# Recognition of a PqqD family protein by an antibody Fv

The target was a PqqD family protein from a Clostridiales bacterium: MKIKNGFILSRVGDDMVAVATGELSGEFSNLIVLNSVGTFLWEKLSAEGGADAESLASAVLEEYEIDEKTARADISVFLDRLSAAGILEN

The starting antibody Fv was: VH: QVQLQESGGGLVQPRGSLKLSCAASGFTFSDYQMNWVRQAPGKGLEWVARILIRFFGLATYYADSVRDRFTISRDDSQSMLYLQMNNLKTEDTGIYYCVRDQRRDNPAYWGQGTTLTVSS VL: DIQLTQSPSSLAVSAGEKVTMNCKSSQNLLFSRIKKNVLAWYRQKPGQSPKLLIYWASTRASGVPDRFTGSGSGTDFTLTISSVQAEDLAVYYCKQGNGQHTFGGGTKLEIK

Predicted structure:
Amino acid sequence: MKIKNGFILSRVGDDMVAVATGELSGEFSNLIVLNSVGTFLWEKLSAEGGADAESLASAVLEEYEIDEKTARADISVFLDRLSAAGILEN
Amino acid sequence: QVQLQESGGGLVQPRGSLKLSCAASGFTFSDYQMNWVRQAPGKGLEWVARILIRFFGLATYYADSVRDRFTISRDDSQSMLYLQMNNLKTEDTGIYYCVRDQRRDNPAYWGQGTTLTVSS
Amino acid sequence: DIQLTQSPSSLAVSAGEKVTMNCKSSQNLLFSRIKKNVLAWYRQKPGQSPKLLIYWASTRASGVPDRFTGSGSGTDFTLTISSVQAEDLAVYYCKQGNGQHTFGGGTKLEIK
């Protein structure tokens, strides 16, 4: 899974905002607000080669003191939201 | 400069109630999972409660000794952590520390504590 | 509930000696996905708040001297101080960080 090319991240206060640019901006006109974990996951998904749910779970468990069940559940919700919004590509 | 400042401790009778506060500054409070940890006089450390960040649903965890009596909460807009304590027992007497969770590049941080005494 | 048992409850040594203290968990603390044991060691000097020394069983926190070494895996963990200094007078606690947290009962270290 990978974030479609054409998004940029910008800081607004304590939040990060993802904004579509170029040709993508015609499809995605709304701002996407990310908290720190969402930003962390977004950056992993934007990297070359993207990421899968398993690698995201490992990255979260190394960054935060959290149990695997909670981490995987919330990552799954996050990925489902991005997928439903059409932001992800394979 | 990271700071955690607890307040609201005092003397309370058994079965009484008290609310502790912790003011956070010097870091983005909403990015960190938070805890209360207590220490009875001359005794060891006892973890009390934990609250996760918004991404993790603000999920809460409690030690069995305080479950259903204590409620941890946070106000990210004011950078505040709270502990509502009900039906207090003499065993709840101690110093209560506000504790920021460890993150990989940011070590766990402890406040100076506030003292609760539960006595007749 | 995960229980942590520390031993010994106290000990006294001379400066420069090696100290070993143990923490035993009632459950396996290894997160197999990341191959890390979610166990930390804290030092509490007299009259002070606790400070983190070791996390993931063997990783020193920033600024912690090399004389502190954490080891072990699964259910059995050890904190070693290779050459004890006077400033190491403290109570040492292990902590597990899975969902709920648990502290061990502590090991009090005195310097003769």

The site centred on an acidic stretch of the target, where E62 and E63 led from a helix into the Y64–D67 loop and on to E68. Helical residues A57, S58 and L61 offered one packing surface, and V37, L41 and F78 a more hydrophobic one.

Antibody residues are marked heavy or light and numbered sequentially along each chain; unmarked residues are the target's. All structures and outcomes here were computed from models of the interface, not measured.

## Heavy D31→L + light R33→K

Computed binding went down with this pair. In the parent sequence, the best design so far, heavy D31 hydrogen-bonded to S36 and light R33 formed salt bridges with E54 and E68. Leucine's side chain cannot form that hydrogen bond, but the mutant could not be placed reliably, leaving the cause open.

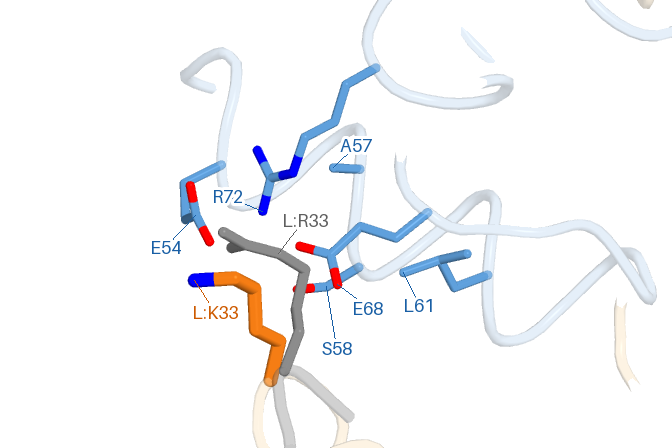
Light R33→K beside E54, E68 and R72, with the old side chain gray, the new one orange and target residues blue. Throughout, dashed lines are the polar contacts of just the one model drawn; the text goes by what most predictions agree on, which may be fewer bonds.

## Heavy R103→Y + light R33→P

Replacing these arginines was predicted to be harmful. Heavy R103 had paired with E63 and rested against Y64. No dependable complex emerged, though losing positive charges that faced glutamates was a plausible cost.

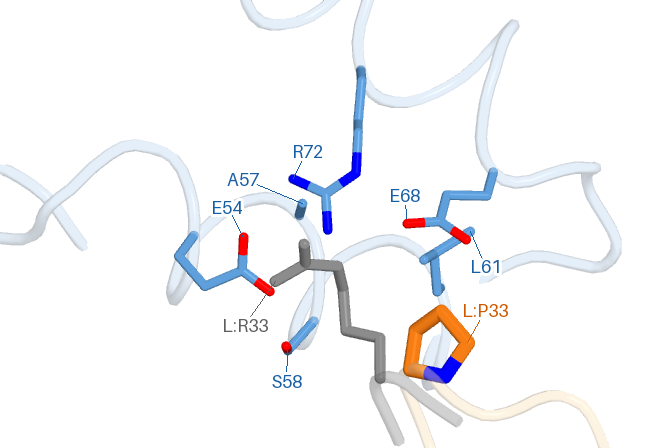
Light R33→P with E54, L61 and E68.

## Heavy F56→R + heavy D101→R + heavy R103→M

Predicted affinity fell for this triple mutant, whose position on the target was uncertain. Heavy F56 had lain among V60, Y64 and I66, probably poor surroundings for a charge. Any relief of the repulsion between heavy D101 and E65 came alongside the removal of E63's salt-bridge partner.

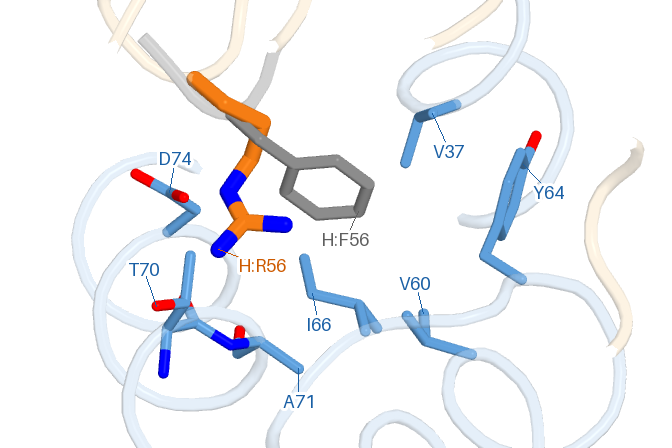
Heavy F56→R, laid onto the parent's pose, among V60, Y64, I66 and D74.

## Heavy D101→N + heavy R103→N

With asparagine at both positions, the modelled interface deteriorated. The neutral amides removed an unfavourable charge near E65 and a favourable one near E63. The latter may have mattered more, but there was no trustworthy structure to confirm it.

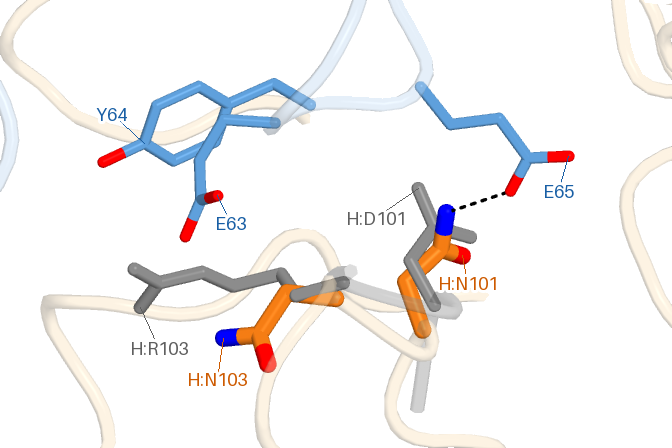
Heavy D101→N + heavy R103→N beside E63, Y64 and E65.

## Heavy R104→K + light R33→T

Computed binding went up, and this mutant became the parent sequence. Light R33 had reached E54 and E68 at the price of lying near the positive R72. Light T33 instead hydrogen-bonded to E68 and R72 while still fitting against A57, S58 and L61. A neutral hydroxyl probably suited these mixed charges.

Heavy K104 kept the backbone hydrogen bond to E63 but lost the salt bridge to E62, which light K36 took up. Neither mutation could be credited alone.

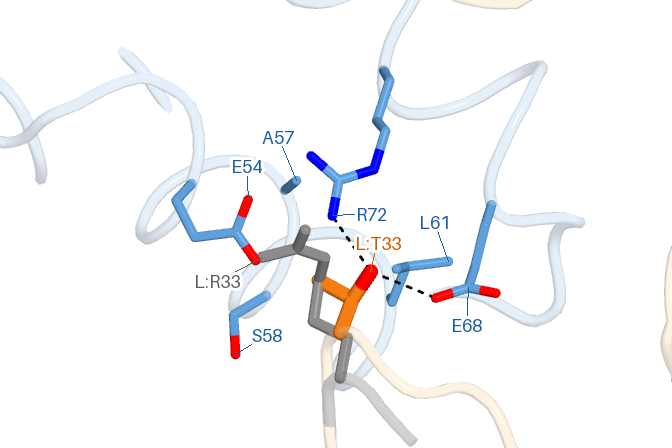
Light R33→T among A57, S58, L61, E68 and R72.

## Heavy D31→N + heavy R103→Y

Predicted affinity fell sharply, and the mutant had no convincing placement. Heavy D31 had bonded to S36, while heavy R103 held E63 by a salt bridge and Y64 by a hydrogen bond. Tyrosine offered bulk without charge, again suggesting a need for the arginine.

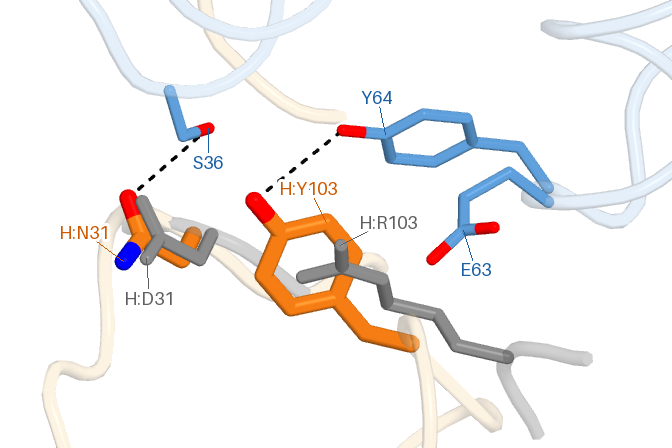
Heavy D31→N + heavy R103→Y with S36, E63 and Y64.

## Light S32→A + light N98→L

These nonpolar substitutions were predicted to be harmful. Light S32 had made a backbone hydrogen bond with E68, and light N98 only grazed D67. With the new geometry unresolved, those contacts did not explain the loss.

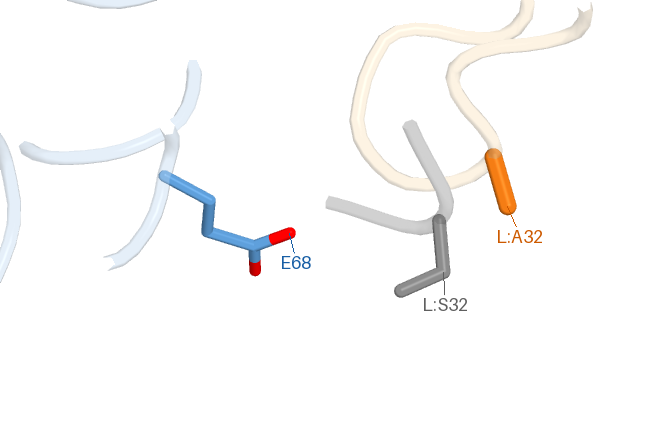
Light S32→A next to E68.

## Heavy G57→S + light F31→Y

The modelled interface improved, and both mutations were kept. Heavy S57 brushed D74, where glycine had made no lasting contact. Light Y31 retained the ring's contact with L61 but lost D67 and E68. Heavy K104 gained a salt bridge to E62, while heavy F56 and light T33 shed some contacts. This mixed picture gave no clear reason for the gain.

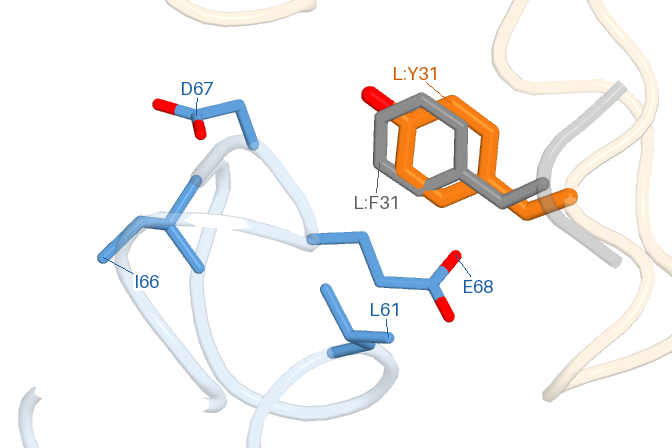
Light F31→Y beside L61, I66, D67 and E68.

## Heavy D101→A + light G99→Q

Predicted affinity rose, and the pair entered the parent sequence. Alanine removed the negative charge beside E65, this time with heavy R103 intact. Light Q99 lay against D67 and hydrogen-bonded to it, where glycine had scarcely reached. Light Y31 also recovered contact with D67 and E68. Reduced repulsion and the new bond could both have contributed.

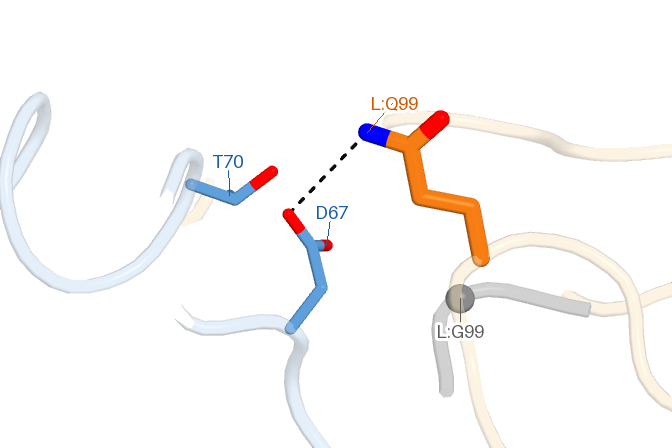
Light G99→Q with D67 and T70.

## Heavy D31→S + light T33→S + light N98→S

Computed binding went down steeply with these serines. Light S33 kept a hydrogen bond to E68 but lost the bond to R72 and the packing against A57, S58 and L61, hinting that threonine's methyl group helped seat the loop. Heavy S31 also lost the bond to S36, and light S98 made no stable contact, so the damage may have been shared.

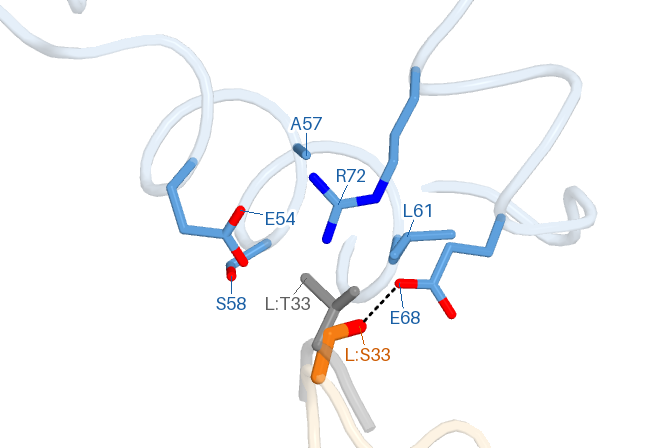
Light T33→S among A57, S58, L61, E68 and R72.

## Heavy I53→T + heavy S57→V

Here the modelled interface deteriorated badly. Heavy I53 had leaned on Y64, whereas threonine only skimmed S36 and V37; heavy V57 lost serine's faint contact with D74. Heavy F56 parted from V60 and Y64, and heavy R50 from the E65 backbone. New polar contacts with D67 and T70 apparently did not compensate.

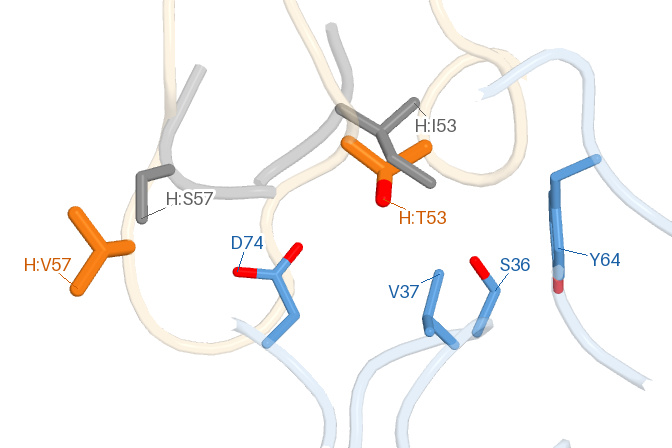
Heavy I53→T + heavy S57→V with S36, V37, Y64 and D74.

## Heavy F56→Y + light Y31→H

This exchange of rings was predicted to be very harmful. Heavy F56 had nestled against V60, Y64, I66, T70 and D74, and light Y31 against L61, D67 and E68. Burying a hydroxyl or shrinking the light-chain ring could have been costly, but no reliable structure distinguished these explanations.

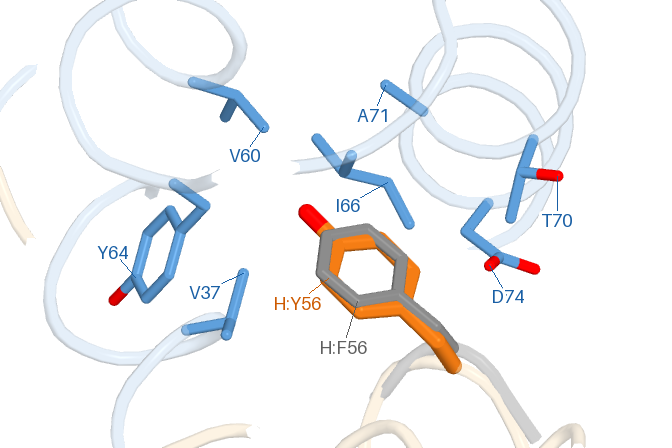
Heavy F56→Y among V60, Y64, I66, T70 and D74.

## Heavy I53→V + heavy N106→R + light G97→Y

Together these were predicted to be helpful, and all were carried forward. From previously unengaged positions, light Y97 settled against E65 and heavy R106 brought a positive charge just within reach of E63. Heavy V53 gave up Y64 for a glancing contact with V37, and heavy F56 left V60 and Y64. Similar losses had accompanied heavy I53→T, so they were unlikely to explain that mutant's decline by themselves.

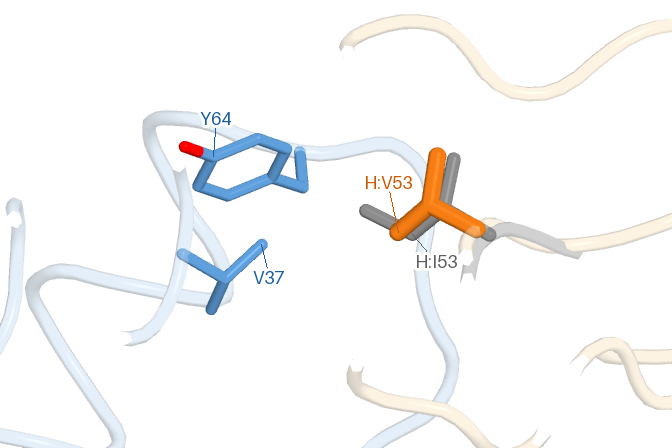
Heavy I53→V with V37 and Y64.

## Heavy V53→A + heavy R54→E + heavy F56→T

Predicted affinity fell far below that of the parent sequence. Heavy F56 had covered V37, I66 and D74, but threonine merely brushed D74 and V77. Heavy A53 made no lasting contact, and heavy F55 lost F78. A backbone hydrogen bond between heavy E54 and N35 seemed a poor return for the lost hydrophobic packing.

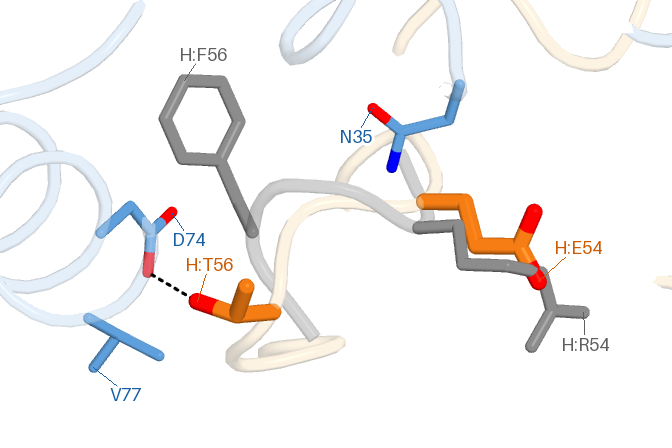
Heavy R54→E + heavy F56→T near N35, D74 and V77, with the parent laid onto the mutant's pose.

## Heavy F56→I + light I34→Y

Computed binding went down markedly. Heavy I56 met V77 and F78 in place of V37 and I66. Light Y34 kept S58 and L61 but lost E62, and neighbouring light T33 lost its packing against the helix, perhaps crowded by the larger ring.

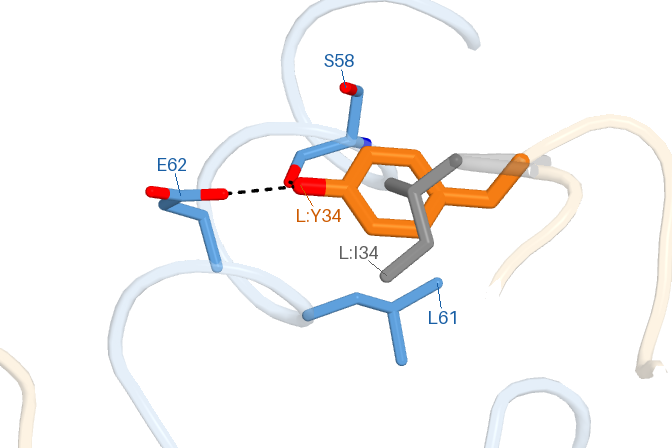
Light I34→Y beside S58, L61 and E62.

## Heavy K104→R + light T33→R

Restoring these original arginines made the modelled interface deteriorate. Heavy R104 made the same contacts as lysine. Light R33 regained its salt bridges to E54 and E68, but also its proximity to R72, while nearby light-chain contacts with D67 and E68 disappeared. The pattern pointed to light position 33 without isolating it.

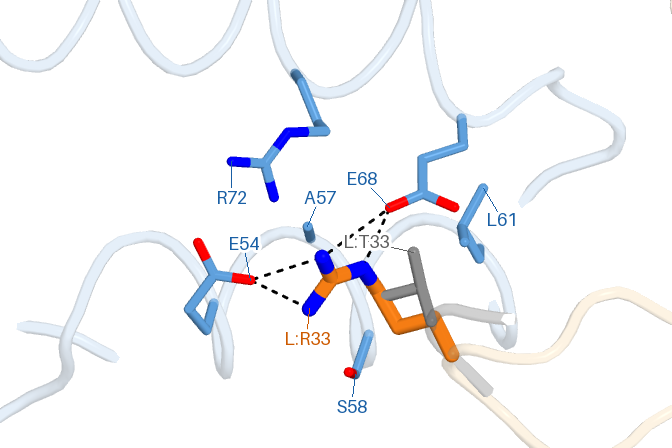
Light T33→R with E54, E68 and R72.

## The resulting design

The best design combined heavy I53→V + G57→S + D101→A + R104→K + N106→R with light F31→Y + R33→T + G97→Y + G99→Q. Its interface was modelled with confidence, and its computed binding was far above that of the start.

Its sequence was: VH: QVQLQESGGGLVQPRGSLKLSCAASGFTFSDYQMNWVRQAPGKGLEWVARILVRFFSLATYYADSVRDRFTISRDDSQSMLYLQMNNLKTEDTGIYYCVRAQRKDRPAYWGQGTTLTVSS VL: DIQLTQSPSSLAVSAGEKVTMNCKSSQNLLYSTIKKNVLAWYRQKPGQSPKLLIYWASTRASGVPDRFTGSGSGTDFTLTISSVQAEDLAVYYCKQYNQQHTFGGGTKLEIK

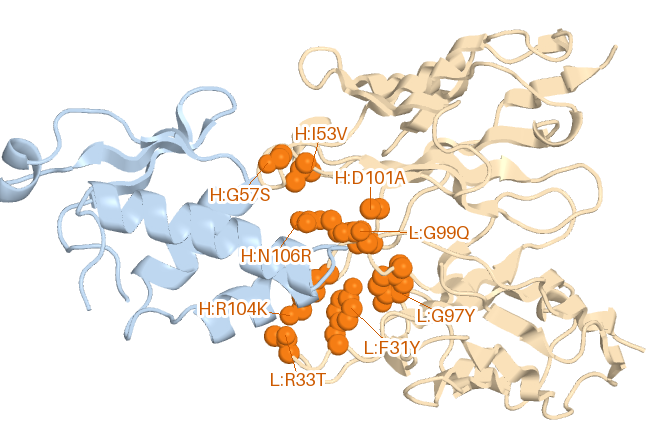
The final complex, with the target pale blue, the antibody pale orange and mutated side chains as orange spheres.

## What the target asked of a binder

The predictions favoured phenylalanines at heavy 55 and 56, together covering V37, L41, I66 and F78. Along the acidic stretch they favoured positive partners, heavy R103 for E63 and light K36 for E62, with heavy K104 bonded to the E63 backbone. Heavy Q33 and heavy R50 held the E65 backbone, and heavy D31 bonded to S36.

Elsewhere they favoured neutral side chains: small heavy A101 and aromatic light Y97 against E65, polar light Q99 at D67, and light Y31 and light I34 over L61. Compact light T33 combined helix packing with hydrogen bonds to both E68 and R72.

They argued against replacing heavy F56 or heavy R103, trimming light T33 to serine, and placing like charges beside E65 or R72. Because every mutant carried several changes, each of these preferences remained an inference.